A Three-Helix Minibinder Against a DUF2383 Domain Protein, Step by Step

The target was a DUF2383 domain-containing protein from the bacterium Christiangramia forsetii, and the binder was a 71-residue minibinder built from three helices. The effects described here are plausible predictions from a structural model; neither the structures nor the outcomes have been measured.

Target sequence: MQNTNQLQTIELLKELYSRNCDDAIFYRNNSMVMKRILFKVFFERLGAQKASYCNGLKILILDRINSEEFYFNHVKPEEPNKLFINLYRKSILRECNRREKIALSSYCDLLKINTDQDIKHILVTHKKEIQSILKEMRIMGVDKYSV

Starting design: MSEEALREFFAEQLAFDDRVEDGDASSAEDQRRIYRRAFDAWERQVEDDGSEGGDLVRRTIAATRRVVERL

Predicted complex (target, then binder):
């Protein structure tokens, strides 16, 4: 009974870990194609933040499994389409907004499940930082540049 | 730092990025010189009030300096 609920929580943490790894790769790779330096810096910061989230979630997962080692596969980074560079840059900013909204929803959904307090603390911390990122994007006018 | 002030900083930097991209500088060294001058002016305008907004601006300027030096 408790083992079943704990196994469900671990699987959801693994999914969240995988999402954060994919987002870290997305932000780091696409920071290289941003021309506006403010956006380049913003993407570099988000990439580092998502990588830090991956590390924190990995520790939570490994503390709760008895396996000596467990690996996750990464999604390959998507390369820019050179024929549509300007459209690609606009789609990157739209994708950033979409990814952060989905990330927030994912954290909120997991927080609805009864979990350990150390898990809740980390999830709440990440959630608050994602909310701050979404506010920054609104203040920066990212939506203005994604059209 | 107020939300309005933070918005003004981001808008000013984005407009500056656009002007430099449109050819305000004739070389990479000119770009670095132009940005260094802007960063110095922006840092002088930012009050050290301990706010999260002010900290964000200072971190943004520091990160932007690093990016510009790589150009």
């Amino acid at each position: 009974m408790q083992n079943t609920n704990q196994l469900q929580t671990i699987e959801l943490l693994k999914e969240l870990y995988s999402r954060n790894c994919d987002d870290a790769i997305f932000y780091r790779n696409n920071s290289m194609v941003m021309k506006r330096i403010l956006f380049k810096v913003f993407f570099e910061r988000l990439g580092a933040q998502k990588a830090s989230y991956c590390n924190g979630l990995k520790i939570l997962i490994l503390d709760r499994i008895n396996s000596e080692e467990f690996y996750f596969n990464h999604v390959k980074p998507e390369e820019p389409n050179k024929l549509f560079i300007n459209l690609y840059r606009k789609s990157i900013l739209r994708e950033c907004n979409r990814r952060e909204k989905i990330a927030l929803s994912s954290y909120c959904d997991l927080l609805k499940i009864n979990t350990d307090q150390d898990i809740k603390h980390i999830l709440v911390t990440h959630k608050k930082e994602i909310q701050s990122i979404l506010k920054e994007m609104r203040i920066m006018g990212v939506d203005k540049y994604s059209v | 730092m107020s939300e309005e002030a933070l918005r003004e900083f981001f808008a000013e930097q984005l407009a500056f990025d656009d002007r430099v991209e449109d050819g305000d500088a004739s070389s990479a060294e000119d770009q670095r010189r132009i940005y260094r001058r802007a960063f110095d002016a922006w840092e002088r305008q930012v009050e050290d009030d301990g706010s999260e907004g002010g900290d964000l601006v200072r971190r943004t300027i520091a990160a932007t300096r690093r990016v510009v030096e790589r150009l």

The starting design laid its first and third helices across a patch made from two target helices, one running from about Ile37 to Arg45 and the other from Lys135 to Met140, with Lys35, Arg36 and Tyr145 in adjoining loops. The patch is greasy in the middle (Ile37, Leu38, Val41, Ile139, Met140) and mostly positive around it (Lys35, Arg36, Lys40, Arg45, Lys135), with Glu44 and Glu136 as acidic exceptions. On the binder's helix 1, Leu6, Phe10 and Leu14 covered the greasy part, while Asp17, Asp18 and Glu21 faced Lys35, Arg36 and the start of the target helix. On helix 3, Leu56, Ala63, Thr64 and Val67 added nonpolar contact, and Arg70 formed a salt bridge with the target's Glu44. Tyr35 on helix 2 reached Ile37.

The first step was Glu52Asp, near the start of the binder's helix 3. Glu52 had no steady contact with the target. The substitution made no real difference to predicted binding, so the starting design remained the current lead. Asp52 touched nothing on the target either, and a contact between the binder's Val67 and the target's Val41 was lost. Both side chains are acidic and differ only slightly in length, which probably explains the small effect.

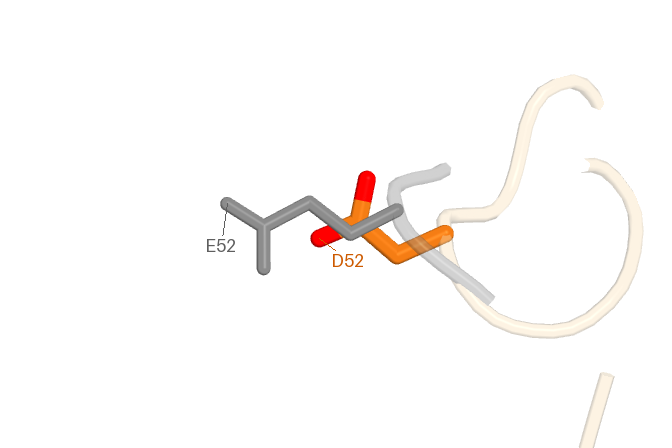
Glu52Asp, with the old side chain in gray and the new one in orange; target residues would be blue, but none lies close enough to be drawn. Throughout, dashed lines are the polar contacts of just the one model drawn; the text goes by what most predictions agree on, which may be fewer bonds.

The second step was Leu56Phe, further along helix 3. Leu56 rested against the target's Glu136. The predicted effect was negative, and the current lead was kept. Phe56 still touched Glu136 and also reached Met140, so the contacts alone do not account for the loss. One possibility is that the larger, rigid ring fitted less comfortably than leucine.

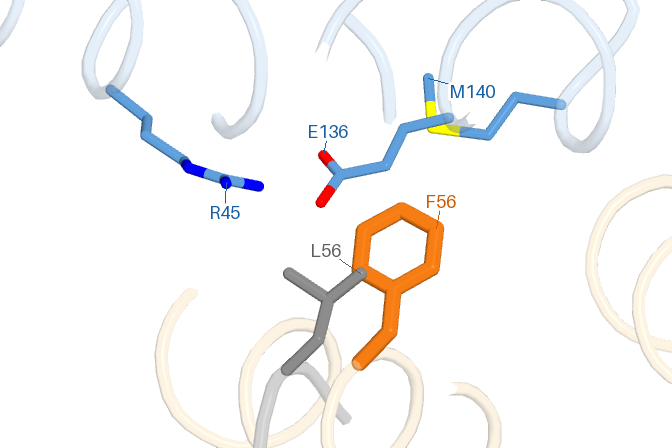
Leu56Phe, with the target's Arg45, Glu136 and Met140.

The third step placed a different aromatic at the same position, Leu56Tyr, again replacing a leucine that lay against Glu136. By the model, this variant was much less likely to bind, and the current lead stood. Tyr56 kept its contact with Glu136 and gained a hydrogen bond to it. Nearby, the binder's Thr64 picked up the target's Val41 while Ala63 let go of it. The added hydrogen bond evidently did not make up for whatever the bulkier, more polar side chain cost.

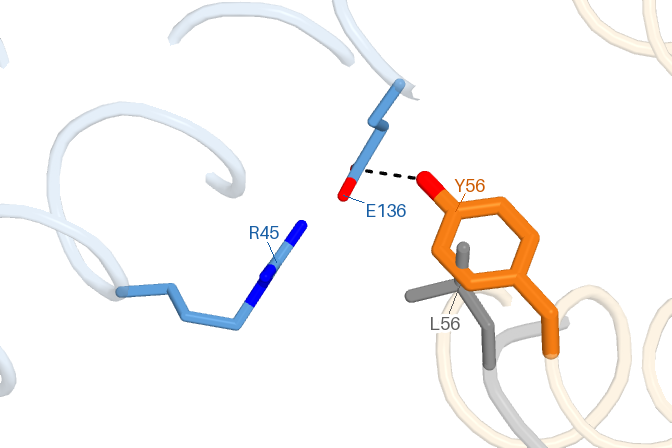
Leu56Tyr, with the target's Arg45 and Glu136.

The fourth step was Thr64Glu, in the later part of helix 3. Thr64 touched the target's Ile37. The predicted effect was positive, and the design carrying Glu64 became the current lead. Glu64 kept Ile37 and added Val41, while the binder's Gln13 lost its contact with Leu38. No salt bridge was predicted, but a negative charge may be generally welcome beside a surface this rich in lysine and arginine.

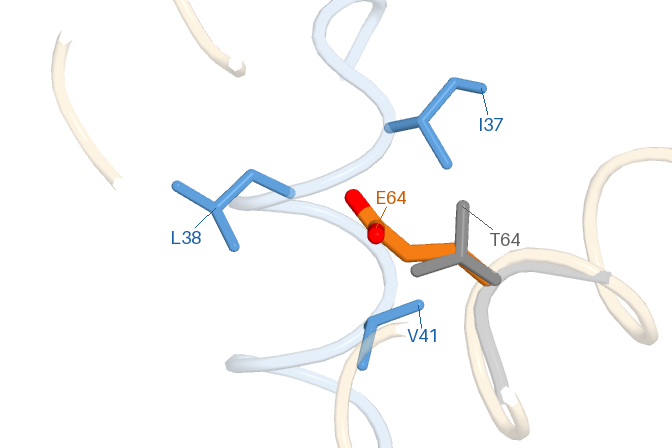
Thr64Glu, with the target's Ile37, Leu38 and Val41.

The fifth step, Asp18Trp, changed helix 1 of the new lead. Asp18 formed a salt bridge with the target's Arg36. The variant was predicted to be far less likely to bind, and the current lead was unchanged. The model did not settle on a reliable placement for it, so no new contacts can be read. Tryptophan has no charge with which to pair Arg36, and the loss of that salt bridge is a likely part of the cause.

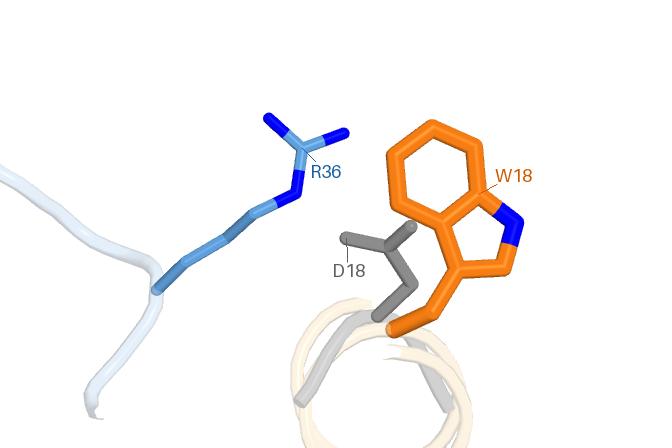
Asp18Trp, laid onto the earlier design's pose, with the target's Arg36.

The sixth step was Gln13Leu, also on helix 1. Gln13 made only a slight contact with the target's Leu38. The predicted effect was strongly negative, and the current lead carried on. Again the variant had no dependable placement. Leucine beside leucine would seem a natural match, so the known contacts do not explain this result.

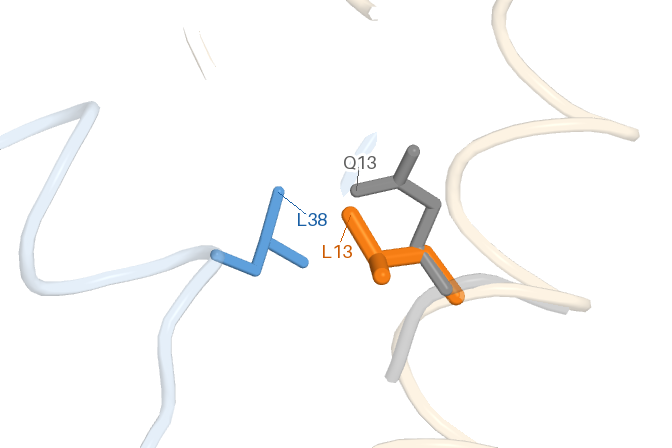
Gln13Leu, with the target's Leu38.

The seventh step was Phe9Gln, next to the interface residue Phe10 on helix 1. Phe9 itself had no steady contact with the target. The model rated the variant much less likely to bind, and the current lead held. Its position against the target could not be predicted with confidence. A large nonpolar residue that does not touch the target may be helping to hold the binder's own helices together, a job for which polar glutamine is poorly suited.

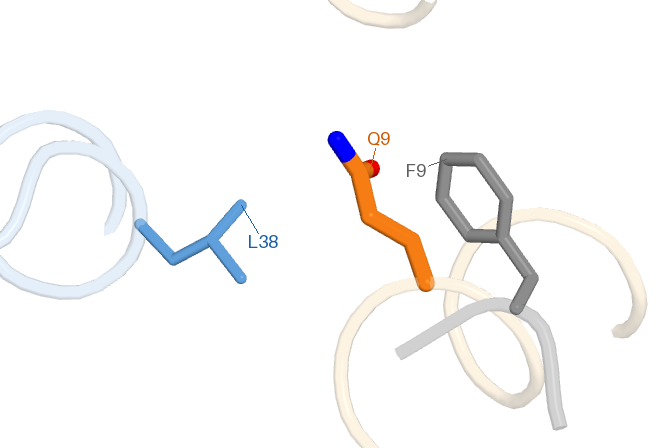
Phe9Gln, with the target's Leu38.

The eighth step was Leu14Tyr, on helix 1. Leu14 nestled among the target's Arg36, Leu38 and Phe39. Predicted binding became much worse, and the current lead stayed in place. Tyr14 kept Leu38 and Phe39, gave up Arg36, and reached Met140 and Tyr145; its side chain also formed a hydrogen bond to the backbone of Met140. Elsewhere, the binder's Glu21 lost its contact with Lys35. The new contacts did not compensate, perhaps because the site has little room for a larger side chain.

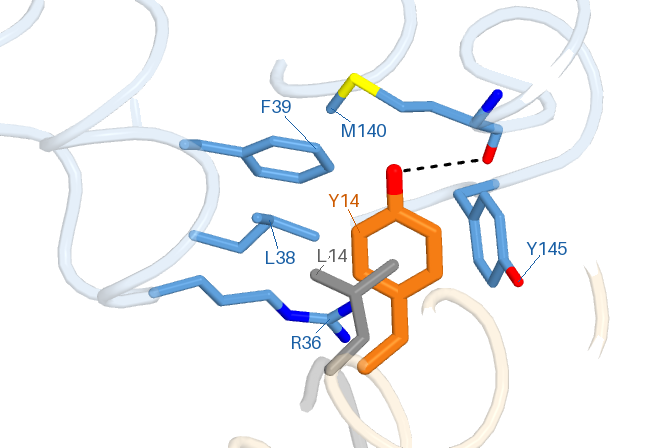
Leu14Tyr, with the target's Arg36, Leu38, Phe39, Met140 and Tyr145.

The ninth step was Ser26Thr, in the loop between helices 1 and 2. Ser26 had no steady contact with the target. Predicted binding was essentially unchanged, and the current lead was retained. Thr26 did not touch the target either, although Gln13 regained its contact with Leu38. The two side chains are both small and carry a hydroxyl group, so a neutral result is unsurprising.

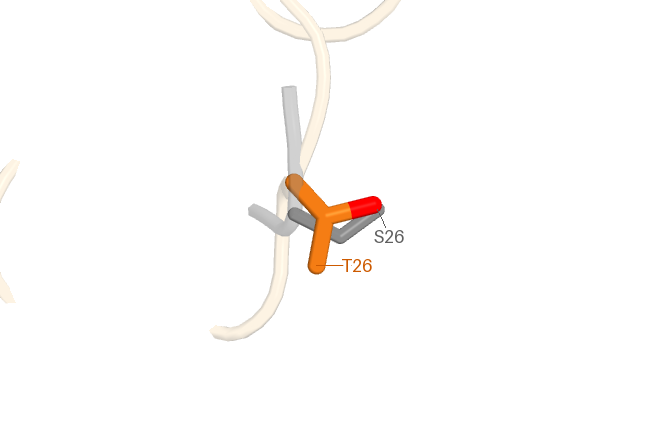
Ser26Thr; no target residue lies close enough to be drawn.

The tenth step was Phe10Ala, on helix 1. Phe10 covered the target's Leu38, Ile139 and Met140, in the greasy middle of the patch. The variant was far less likely to bind, by the model, and the current lead was not replaced. No trustworthy placement emerged for it. Alanine is too small to fill the space of a phenylalanine ring, so much of this nonpolar contact was probably lost.

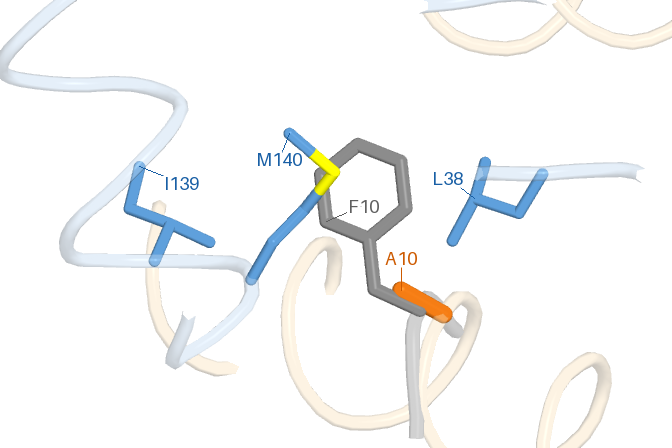
Phe10Ala, laid onto the earlier design's pose, with the target's Leu38, Ile139 and Met140.

The eleventh step returned to position 14 with Leu14Phe, replacing the leucine that touched Arg36, Leu38 and Phe39. The predicted effect was negative and large, and the current lead was kept. Phe14 held on to Leu38 and Phe39 and gained Met140, but lost Arg36. The acidic residues around it shifted partners: the binder's Asp18 formed a salt bridge with the target's Arg89, Glu21 formed one with Arg36, and Asp17 lost its contact with Ile37. As with tyrosine, the extra bulk of an aromatic ring is the likeliest culprit.

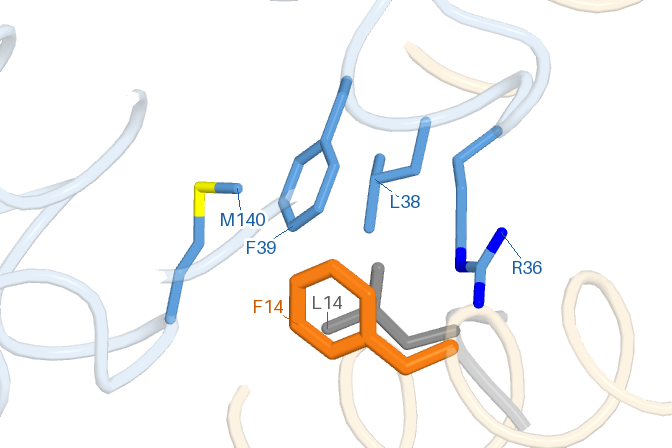
Leu14Phe, with the target's Arg36, Leu38, Phe39 and Met140.

The twelfth step was Arg7Val, near the beginning of helix 1. Arg7 only grazed the target's Ile139, and in the starting design it had sat near Arg138, a residue of like charge. Predicted binding fell sharply, and the current lead remained. The variant could not be placed reliably. Removing a positive charge near another might have been expected to help, and the contacts do not show why it did not.

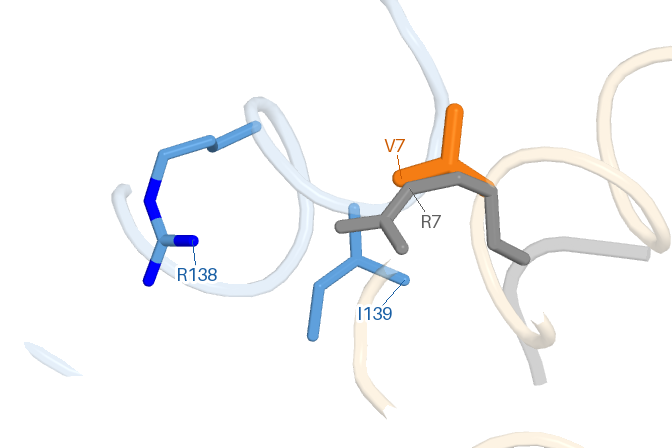
Arg7Val, with the target's Arg138 and Ile139.

The thirteenth step was Gly53Val, near the start of helix 3. Gly53 had no steady contact with the target. The variant was more likely to bind, by the model, and it became the current lead, now carrying both Glu64 and Val53. Val53 made no steady contact of its own; Gln13 regained Leu38, and Glu21 lost Lys35. Since glycine is unusually flexible, valine may have helped by making this part of the helix firmer.

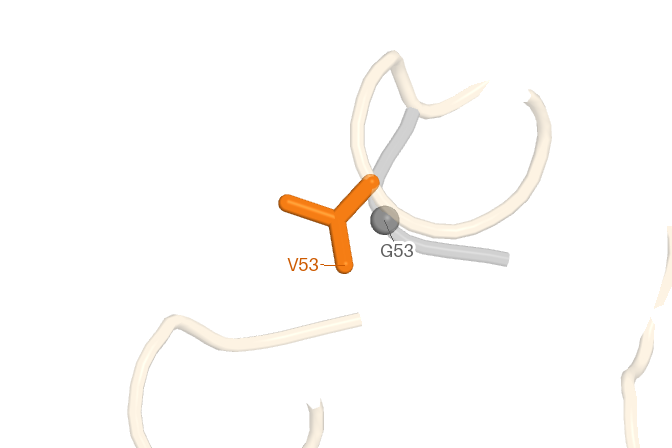
Gly53Val; no target residue lies close enough to be drawn.

The fourteenth step tried Leu56Phe again, this time in the new lead, where Leu56 still lay against Glu136. The predicted effect was strongly negative, and the current lead was unaffected. Phe56 touched Glu136 but not Met140. Glu21 regained Lys35, while Gln13 lost Leu38 and Leu14 lost Tyr145. The result agrees with the earlier steps at this position, where a larger aromatic side chain also did poorly.

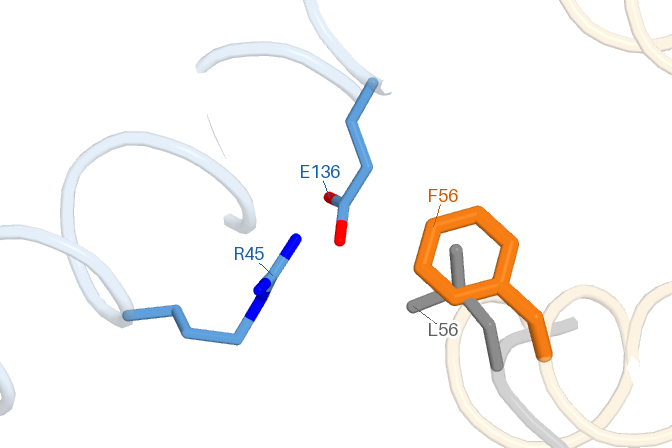
Leu56Phe in the design carrying Glu64 and Val53, with the target's Arg45 and Glu136.

The fifteenth step was Arg7Trp. In this lead, Arg7 lay against the target's Ile139. The model judged the variant much less likely to bind, and the current lead was preserved. Its placement was too uncertain to interpret. Tryptophan, like valine, lacks arginine's positive charge, so that charge may matter here, although no contact in the model shows what it does.

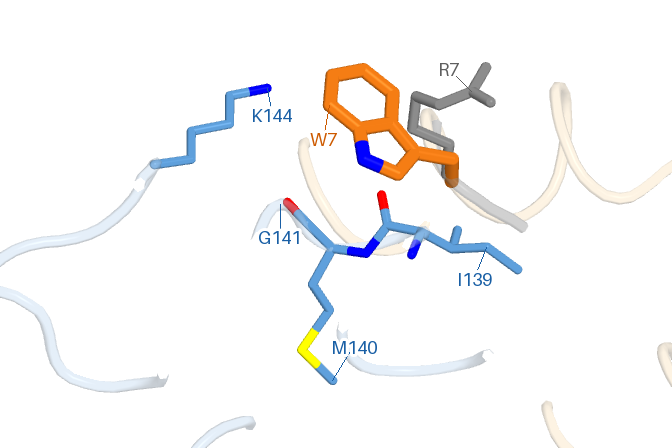
Arg7Trp, laid onto the earlier design's pose, with the target's Ile139, Met140, Gly141 and Lys144.

The sixteenth step was Phe10Trp, replacing the phenylalanine that covered Leu38, Ile139 and Met140. Predicted binding was much worse, and the current lead stood. Trp10 kept Leu38 and Met140 but lost Ile139, while Gln13 lost Leu38 and Leu14 lost Tyr145. The larger ring system probably did not fit the space that phenylalanine had filled.

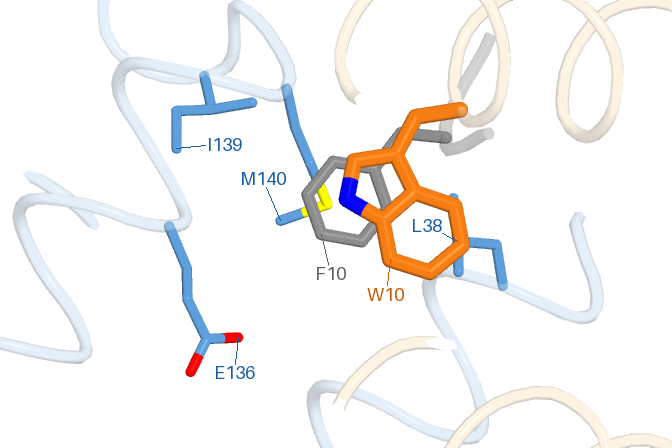
Phe10Trp, with the target's Leu38, Glu136, Ile139 and Met140.

The best design overall was therefore the starting design with Thr64Glu and Gly53Val, predicted to be far more likely to bind than the original.

Final design: MSEEALREFFAEQLAFDDRVEDGDASSAEDQRRIYRRAFDAWERQVEDDGSEVGDLVRRTIAAERRVVERL

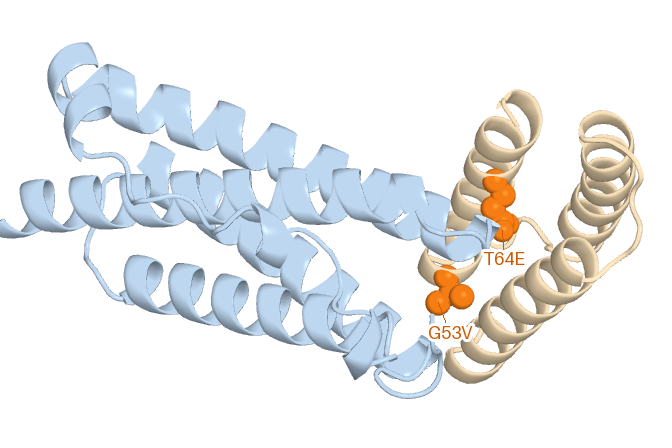
The whole final complex, with the target in pale blue, the binder in pale orange, and the side chains that differ from the start shown as orange spheres.

What does this target want from a binder? The predictions favor a nonpolar ridge on helix 1, fitted closely to the greasy patch. Position 10 needs phenylalanine to cover Leu38, Ile139 and Met140: alanine was too small, and tryptophan did no better. Position 14 needs leucine beside Arg36, Leu38 and Phe39, and both larger aromatics were costly there. On helix 3, position 56 favors leucine against Glu136; phenylalanine and tyrosine both lowered predicted binding, even when they added a contact.

Around that ridge, the predictions favor acidic side chains facing the positive rim. Asp18 should stay to pair with Arg36, and glutamate suits position 64, beside Ile37 and Val41. Asp17, Val67 and Arg70, which pairs with Glu44, also contribute contacts, but they were never varied, so their importance is inferred from the model alone.

Some positions matter for reasons the contacts do not reveal. Arg7 and Gln13 are best left alone, since every replacement tried was strongly unfavorable. Phe9 and Val53 do not touch the target, yet changes there shifted predicted binding, perhaps through the binder's own stability. The things to avoid are extra bulk at positions 10, 14 and 56, the loss of Asp18's charge, and the assumption that a new contact or hydrogen bond must improve binding.